# Lab notebook: an antibody against a helical repeat protein from Xanthomonas

The target is a tetratricopeptide repeat protein from Xanthomonas, possibly one domain of it. Repeats of this family are built from packed helices and often serve as docking surfaces for other proteins. The binder is an antibody Fv, with a heavy chain (HC) and a light chain (LC). Residues are numbered sequentially along each chain as shown, not by an antibody scheme.

Target sequence: MTNFADVGAWLHGADMGELIQAKEALDRALQVKKDEDRIPALRVEACGLIVAYFRHGEEAKALEYLLQHHEEIAGEAICIRPVRLLQSEAEADLALRWW

Starting binder, heavy and light variable domains: VH: QVQLVQSGAEVKKPGSSVKVSCKASGGTLSRSVVSWVRQAPGQGLEWMGWIIPVYGRTNYAQKFQGRVIITADESSNTAYMELNSLKSEDTAVYYCAKKPLPKSPFGPPTPSENELIWGQGTMVTVSS VL: DIVLTQTPLSLPVSLGDQASISCRSSQSPLSLYLSQNFHWYLQKPGQSPKLLIYKASDRASGVPDRFSGSGSGTDFTLKISRVEAEDLGVYFCSQYSKEEYMTFGAGTKLELK

Predicted starting complex, target first:
Amino acid sequence: MTNFADVGAWLHGADMGELIQAKEALDRALQVKKDEDRIPALRVEACGLIVAYFRHGEEAKALEYLLQHHEEIAGEAICIRPVRLLQSEAEADLALRWW
Amino acid sequence: QVQLVQSGAEVKKPGSSVKVSCKASGGTLSRSVVSWVRQAPGQGLEWMGWIIPVYGRTNYAQKFQGRVIITADESSNTAYMELNSLKSEDTAVYYCAKKPLPKSPFGPPTPSENELIWGQGTMVTVSS
Amino acid sequence: DIVLTQTPLSLPVSLGDQASISCRSSQSPLSLYLSQNFHWYLQKPGQSPKLLIYKASDRASGVPDRFSGSGSGTDFTLKISRVEAEDLGVYFCSQYSKEEYMTFGAGTKLELK
């Protein structure tokens, strides 16, 4: 962990301009990591609300899910979208879910 | 077993601020949705907002937008709710509650995802 | 905004009675979304709320089978087949939504006649 200890020491000695630049660089690196972590998935929407995620290639499972709930979704606009899923975003989308 | 322990009761003047703490023991707050809910005397429950500490992501009820700040400190395993510009209508018991994030965005929830753990509540009284 | 309307607000009972509590959502039905995110809580005096029923009909751990939940669309019902003294308190329905995360009904006080 020598690299992390070196980062801490540098931060404590850095001036405000250096700290601002370091924050901007960190923000850019974090965005790159988020984009690298995206995976293909299927997002199920009913009337524009996200109700479920399925893995790439799981169209049959998504349809089975919709059939299991057909009485609850009758007459609604249903969409199954291929998406590039980031886990943190999906977990926040599903934070409403108790089921 | 996980427990949430909140800070003690407070008496505040109108126009001031309050910051209530919610410390977890027997488990971590990091991968949780931590909500703040209040209950005025003799009234129902009112959701204020949540935080997901591991991601630092917050969501506030529209009624409280601009007045509430929800934070978490992972090193102390504690969440905080700060309510500003207090009014007498803010007199209530303030609860924190948590549930775990799903381990996967796919498939049905696990039994643990249905476990909402509540703190004991913190009475905040706003009076002249 | 979602409004949950509970009826009745007060339900006087004798021990052993059946009890029925209704909750209606003001939101247009996304029935899948509504029932999957619809729950019942019991709050006893001086205590924090406790989860009783989740996903409209599933009993939480340790909840006796005299409690049953039902409903879909915008109309949900909680029934207690034989009321016991430990069942007294205030029952809240709740619904999660994107807009407000958690919305609660005003509560139904189950109390002895």

The chemical problem is a mixed surface. The target offers greasy and aromatic patches (I39, Y53, F54, L85, L96, W98, W99), with acids set among them (E72, E76, E91, D93) and a basic R97 close by. A binder has to fill the greasy parts without stranding charge there, and still answer the acids. In the starting model, HC R31 forms a salt bridge with target E91, HC F106 sits among I39, Y53, F54, R55 and L85, and several light-chain tyrosines lie over L49 and L96.

Every structure here, and every change in binding, is a model's computed prediction; nothing was measured. Each mutant is compared with the baseline, the best design so far.

## 1. LC S31K/L32I

Swapped into the baseline, the paired LC S31K/L32I change is predicted to leave binding to the target essentially unaltered. Both residues sit in CDR-L1, and neither S31 nor L32 has a lasting contact in the baseline. In the mutant, K31 lies along target E72, a natural partner for a positive charge, while I32 reaches V51, H69, E72 and I73 and shares a backbone-to-backbone hydrogen bond with E72. The contacts do not explain why so much new contact brings no predicted gain. The baseline stands.

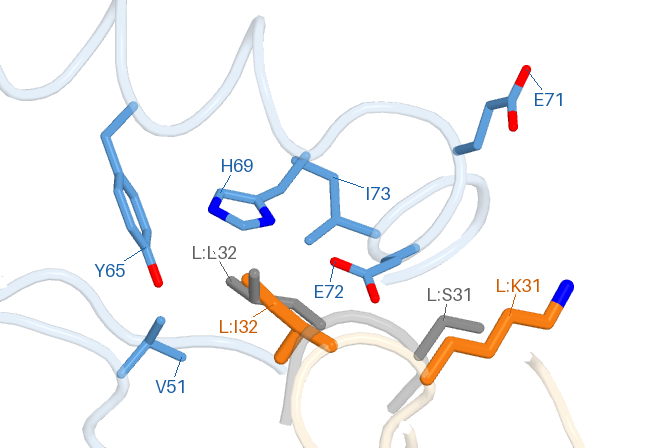
LC S31K/L32I, with the old side chains in gray, the new ones in orange and target residues, including E72 and I73, in blue. Throughout, dashed lines are the polar contacts of just the one model drawn; the discussion ignores those that don't recur across predictions.

## 2. HC P111V

The computed outcome of HC P111V is no real change in binding to the target. P111 is in the long CDR-H3 loop but has no lasting target contact, and V111 finds none either. Elsewhere, HC V33 now meets target A95 and HC Y55 lies against E91. Exchanging one small nonpolar side chain for another away from the target probably matters little. The baseline stands.

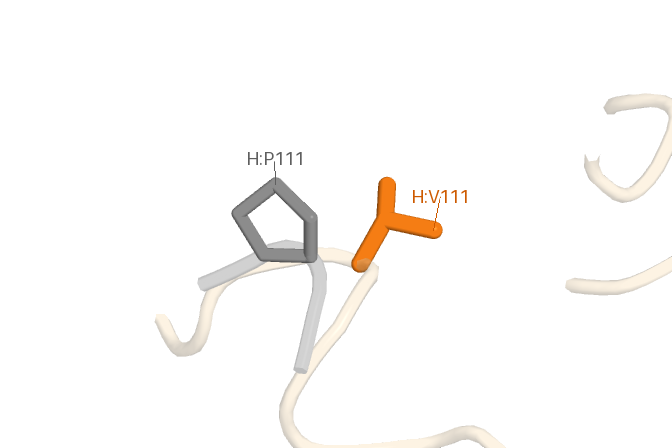
HC P111V, with the old binder laid onto the new pose and no target residue close enough to be drawn.

## 3. LC L32I

Grafting LC L32I alone onto the baseline leaves the predicted grip on the target unchanged. Without a lysine beside it, I32 of CDR-L1 touches E72, I73 and E76, where L32 had no durable contact. HC V33 and HC Y55 also pick up A95 and E91, and the side chain of LC K55 hydrogen-bonds to the backbone of target W99. Leucine and isoleucine are equally greasy and alike in size, which may be why the exchange counts for little. The baseline stands.

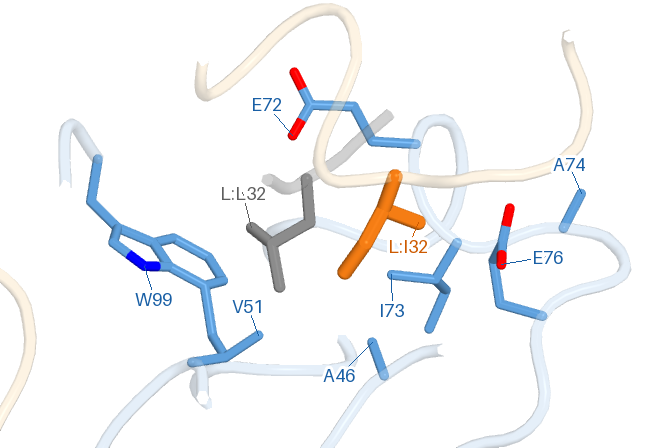
LC L32I, drawn with target residues including E72, I73 and E76.

## 4. HC F106D

Honestly, the HC F106D mutant looks like a big step backward in predicted binding. F106, in CDR-H3, has its ring among target I39, Y53, F54, R55 and L85. With aspartate there, the model no longer settles on a trustworthy placement, so the new contacts cannot be read. The likely reason is that a small, negatively charged side chain cannot replace a large aromatic one in a mostly greasy pocket, even with R55 at its side. The baseline stands.

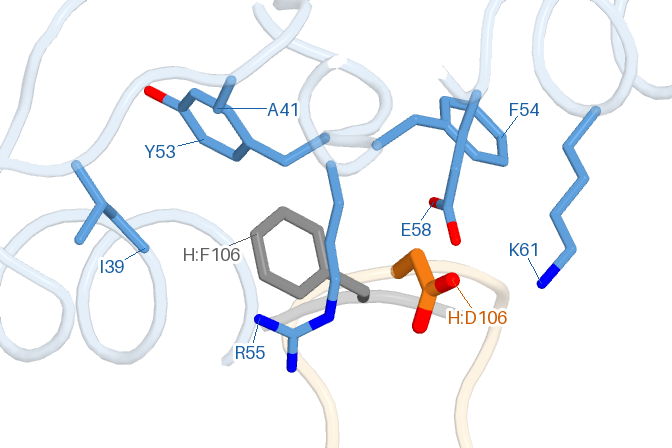
HC F106D, drawn with target residues including I39, Y53, F54 and R55.

## 5. LC Y96K

Introduced into this binder, LC Y96K is predicted to be a neutral change for binding. Y96, in CDR-L3, covers target L96; K96 only grazes D93, L96 and R97. LC Y101 also lets go of L96. Against that, HC P109 meets W98, the backbone of LC S31 hydrogen-bonds to E76, and LC L32 reaches E72. These gains may offset the lost aromatic cover, though the contacts do not settle it. The baseline stands.

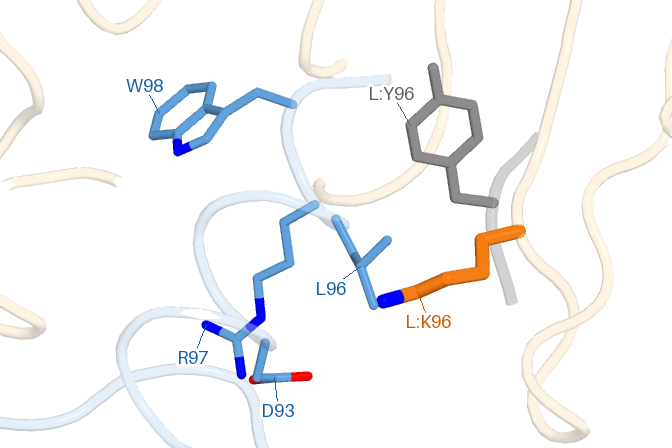
LC Y96K, drawn with target residues D93, L96, R97 and W98.

## 6. LC L30I

Swapped into the baseline, the LC L30I change does not alter predicted binding to the target. L30 is at the edge of the interface in CDR-L1, just brushing target C47. I30 does the same and also skims E76. HC V33 gains A95, LC Q36 gains E72, and LC Y101 loses L96. With two similar aliphatic side chains in a peripheral spot, a flat result is unsurprising. The baseline stands.

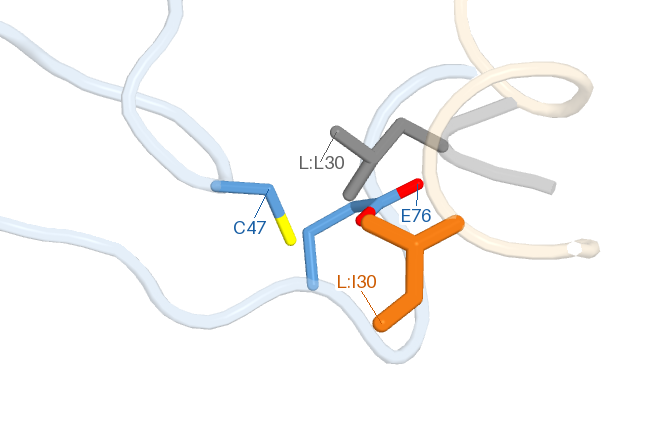
LC L30I, with the old binder laid onto the new pose and target residues C47 and E76 drawn.

## 7. HC G107Q

The expected outcome of HC G107Q is no real change in binding to the target. G107 follows F106 in CDR-H3 and makes only faint contact with target Y53 and R97. Q107, longer and polar, makes no lasting contact. Little was held through this glycine and little is lost, which may be the whole story. The baseline stands.

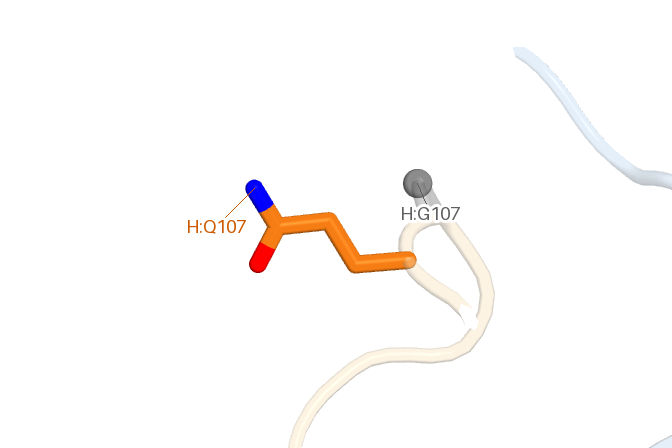
HC G107Q, with no target residue close enough to be drawn.

## 8. HC G107I

Grafting HC G107I onto the baseline leaves its predicted grip on the target unchanged. At the same CDR-H3 position, a greasy branched side chain behaves as glutamine does: the faint touches on Y53 and R97 go, and nothing durable replaces them. A side chain that does not meet the target offers little reason for a shift either way. The baseline stands.

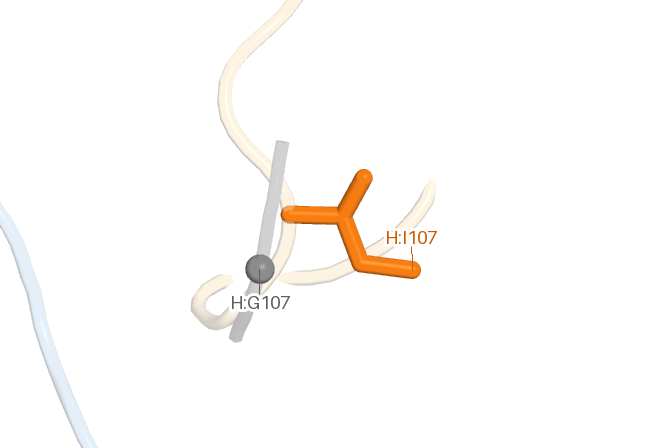
HC G107I, with no target residue close enough to be drawn.

## 9. HC P105I

Honestly, the HC P105I mutant looks like an improvement in predicted binding. P105, in CDR-H3 just before F106, rests on target L85 and A90. I105 keeps A90, gives up L85, and adds Q87, E91 and L94. The likely reason is size: isoleucine is a larger aliphatic side chain and covers more of this helical surface. The change is carried forward, and the baseline now has I105.

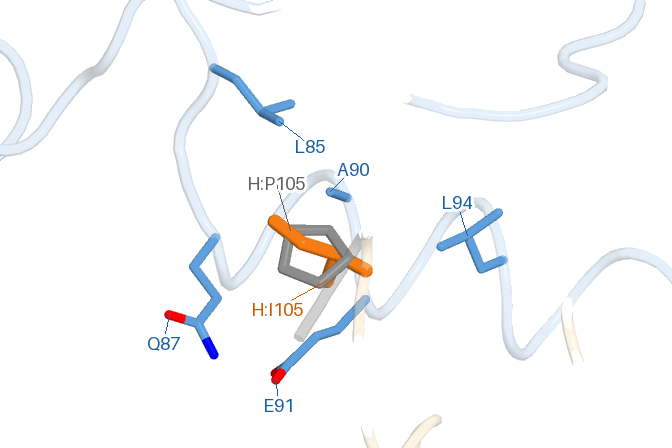
HC P105I, drawn with target residues L85, Q87, A90, E91 and L94.

## 10. HC N114P

Introduced into this binder, HC N114P is predicted to be an improvement for binding. N114 lies late in CDR-H3 against target W98, and P114 occupies the same place. A nonpolar ring probably suits the tryptophan better than a polar amide does. Around it, HC R57 gains A92 and LC Y33 gains L49 and R97, while LC L32 leaves E76 and LC Q36 loses a hydrogen bond to E72. The change is carried forward, so the baseline now has I105 and P114.

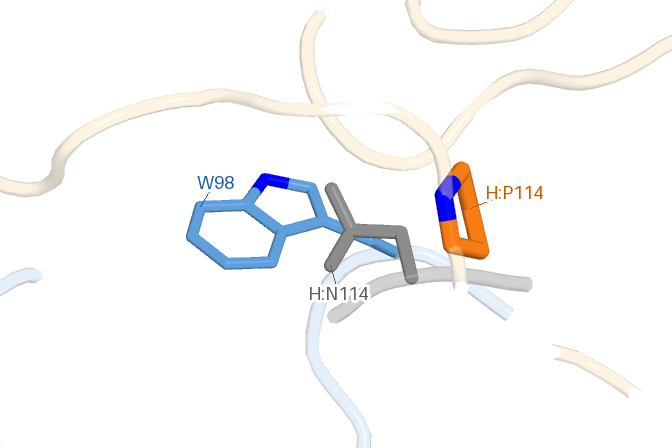
HC N114P, drawn with target residue W98.

## 11. HC S35T/S104L

Swapped into the baseline, the paired HC S35T/S104L change is not predicted to alter binding to the target. S35, in CDR-H1, sits against target W99, and T35 does too. S104, in CDR-H3, lightly touches L94, and so does L104, despite its greater bulk. HC R57 loses A92. With both sites making the same contacts as before, a flat result is reasonable. The baseline stands.

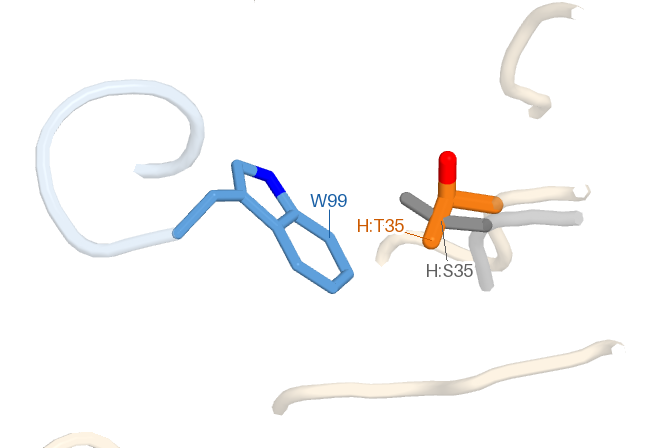
HC S35T, drawn with target residue W99.

## 12. HC P109D

The modelled outcome of HC P109D is a loss of binding to the target. P109, in CDR-H3, is nestled against target V51, A52, Y65 and R97; D109 keeps only a glancing touch on W98. HC R57 also loses A92 and LC Y33 loses R97, while LC Q36 gains W98. A charged side chain is probably a poor fit for a largely nonpolar spot, and the nearby positive R97 does not rescue it. The baseline stands.

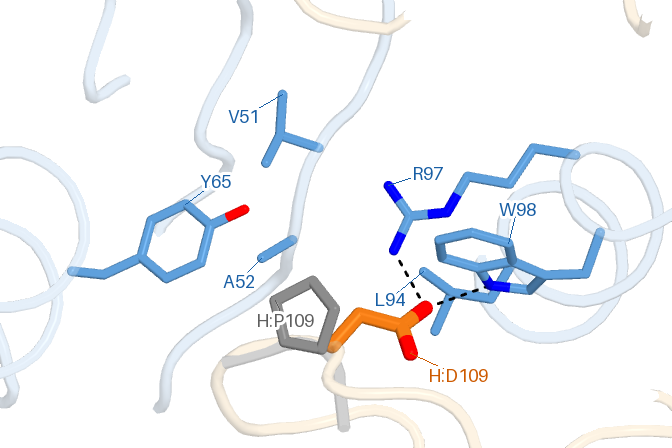
HC P109D, drawn with target residues including V51, A52, Y65 and R97.

## 13. HC P114N/LC Y96F

Grafting HC P114N together with LC Y96F onto the baseline loosens its predicted grip on the target. N114 touches W98 and W99 and its side chain hydrogen-bonds to the W99 backbone, more contact than P114 has. F96 keeps L96 and adds R97. Elsewhere, HC R57 loses A92, HC P109 loses A52, and the LC S31 backbone loses its hydrogen bond to E76. The drop fits the earlier preference for proline over asparagine at 114, but the two changes cannot be separated here. The baseline stands.

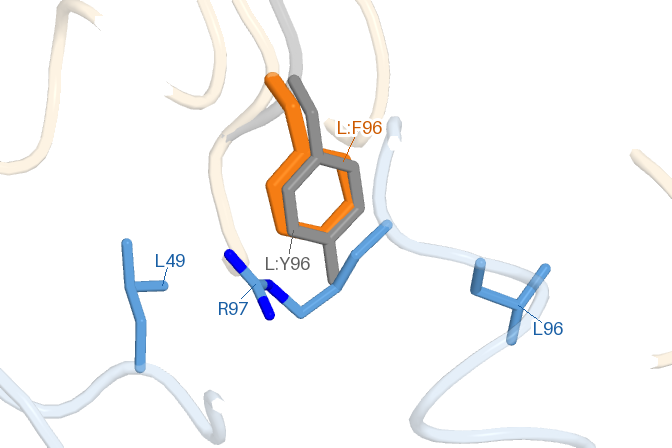
LC Y96F, drawn with target residues L49, L96 and R97.

## 14. HC G107M

Honestly, the HC G107M mutant looks like a step backward in predicted binding. In the current baseline, G107 shares a backbone-to-backbone hydrogen bond with target Y53. M107 keeps it and lies against A52, F54 and Y65. Yet HC P108 loses F54 and Y65, and HC P109 loses A52. The bulky methionine probably takes space its proline neighbors were using. The baseline stands.

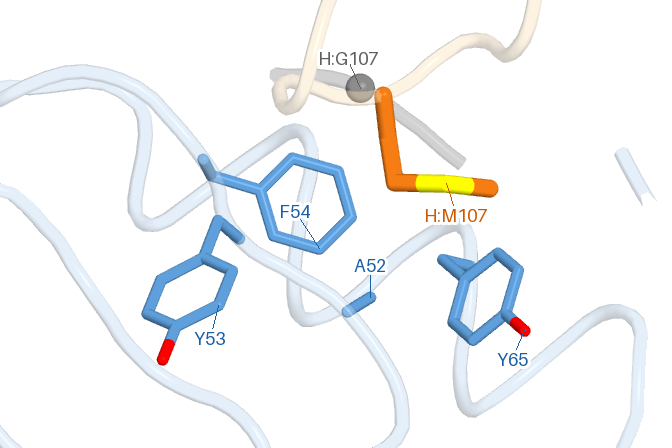
HC G107M, drawn with target residues A52, Y53, F54 and Y65.

## 15. HC G107V

Introduced into this binder, HC G107V is a large setback for predicted binding. V107 has no lasting target contact, so the backbone hydrogen bond to Y53 is gone. HC P109 also loses A52, the LC S31 backbone loses E76, and LC K98 loses its hydrogen bond to the G48 backbone. Any side chain here is bulkier than glycine's, which may disturb the loop's fit. Glutamine and isoleucine were neutral in the starting binder, so the penalty seems to depend on the surrounding design. The baseline stands.

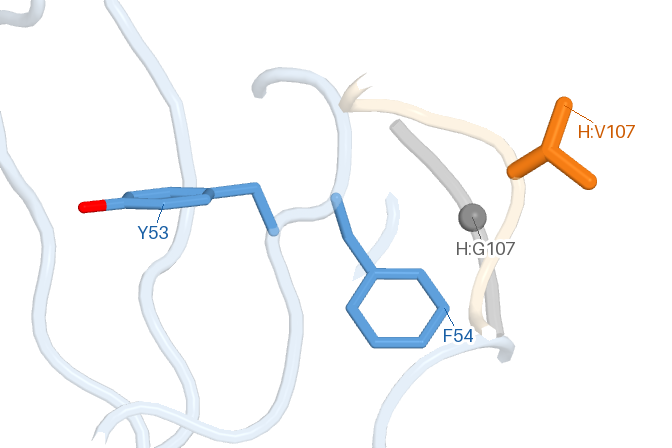
HC G107V, drawn with target residues Y53 and F54.

## 16. LC L32Y/Y101E

Swapped into the baseline, the paired LC L32Y/Y101E change boosts predicted binding to the target. In CDR-L1, Y32 keeps E72, I73 and the backbone hydrogen bond to E76 that L32 had, but not H69. In CDR-L3, E101 gives up the contact Y101 had with L96. LC Y33 trades L49 and R97 for A46 and a hydrogen bond to Y65, and LC S31 now bonds to E76 through its side chain instead of its backbone. The gain belongs to the pair for now. Both changes are carried forward, joining I105 and P114 in the baseline.

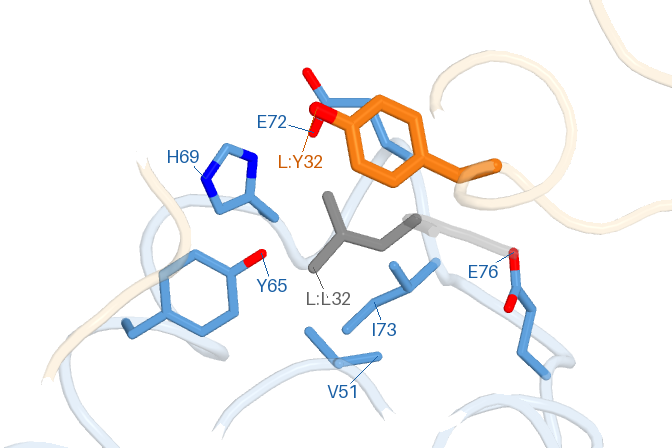
LC L32Y, drawn with target residues including H69, E72, I73 and E76.

## 17. LC Y32I/N37L

The predicted outcome of LC Y32I/N37L is a loss of binding to the target. I32 keeps E72 and the backbone hydrogen bond to E76 but drops I73. N37, also in CDR-L1, lies against R97, and L37 does the same. The smaller, nonaromatic side chain at 32 is a plausible cause, but the changes came together and neither can be blamed alone. The baseline stands.

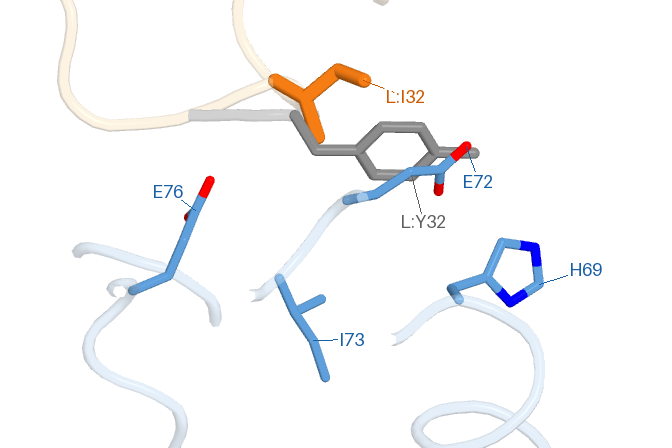
LC Y32I, drawn with target residues H69, E72, I73 and E76.

## 18. LC Y32L

Grafting LC Y32L onto the baseline loosens its predicted grip on the target. This isolates position 32 while E101 stays in place. L32 touches more of the target than Y32 does, adding V51, Y65 and H69 to E72 and I73, and keeps the backbone hydrogen bond to E76. The LC S31 side chain loses its own bond to E76, though, with the backbone taking over. An aromatic side chain with a polar hydroxyl may simply suit this mixed greasy and acidic patch better than leucine. The baseline stands.

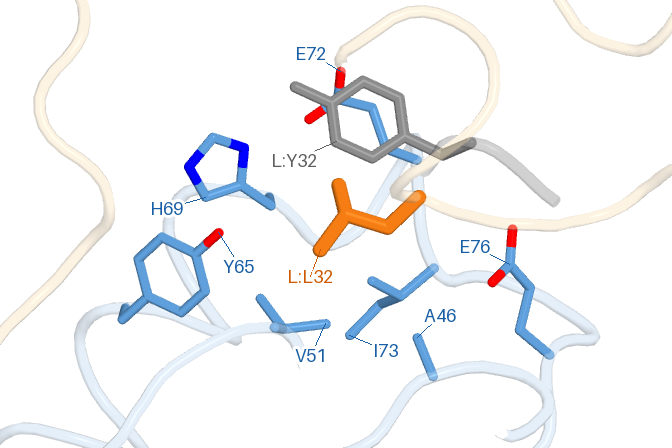
LC Y32L, drawn with target residues including V51, Y65, H69, E72 and I73.

## The design that comes out on top

The best design overall is the baseline from trial 16, carrying HC P105I, HC N114P, LC L32Y and LC Y101E. It is predicted to bind far better than the starting binder, and the model is confident of its interface.

Final binder, heavy and light variable domains: VH: QVQLVQSGAEVKKPGSSVKVSCKASGGTLSRSVVSWVRQAPGQGLEWMGWIIPVYGRTNYAQKFQGRVIITADESSNTAYMELNSLKSEDTAVYYCAKKPLPKSIFGPPTPSEPELIWGQGTMVTVSS VL: DIVLTQTPLSLPVSLGDQASISCRSSQSPLSYYLSQNFHWYLQKPGQSPKLLIYKASDRASGVPDRFSGSGSGTDFTLKISRVEAEDLGVYFCSQYSKEEEMTFGAGTKLELK

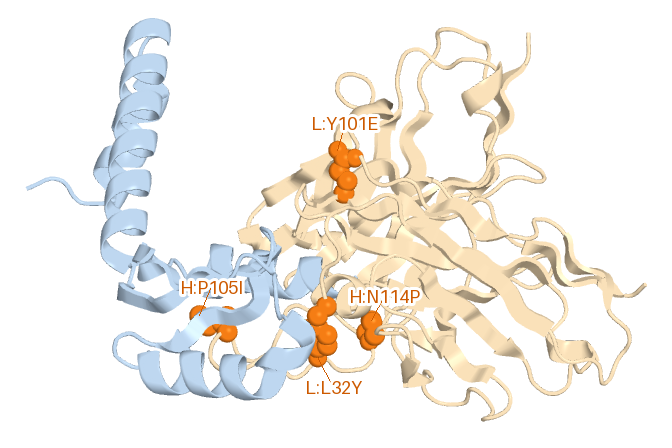
The whole final complex, target in pale blue and binder in pale orange, with the side chains that differ from the start as orange spheres.

## What this target wants from a binder

The predictions favor a heavy-chain CDR-H3 that is greasy and closely fitted. Position 106 wants a large aromatic side chain for the pocket around I39, Y53, F54 and L85, and aspartate there costs the most clearly explained large loss. Position 105 favors isoleucine over proline, and 109 favors proline over aspartate. At 114, proline beats asparagine when tested alone, and the later paired reversal agrees.

Glycine is the safest choice at HC 107. Glutamine and isoleucine were tolerated in the starting binder, but methionine and valine were predicted to hurt in the improved one.

On the light chain, position 32 favors tyrosine over leucine beside E72 and I73, at least with E101 present. Isoleucine also fared worse there, though only alongside N37L. The separate effect of Y101E is untested. Position 96 tolerated lysine in the starting binder, and phenylalanine was tried only in a losing pair, so its needs remain open.

The target's acids are met by HC R31 and HC Y55 at E91 and by LC S31 at E76. None of these three was shown to be essential: R31 and Y55 were never changed, and S31 was changed only in a neutral pair. Keeping them is sensible, not proven.

What to avoid is negative charge in the greasy parts of CDR-H3, and counting contacts as if they were affinity. Several mutants touched more of the target with no predicted gain, or with a loss.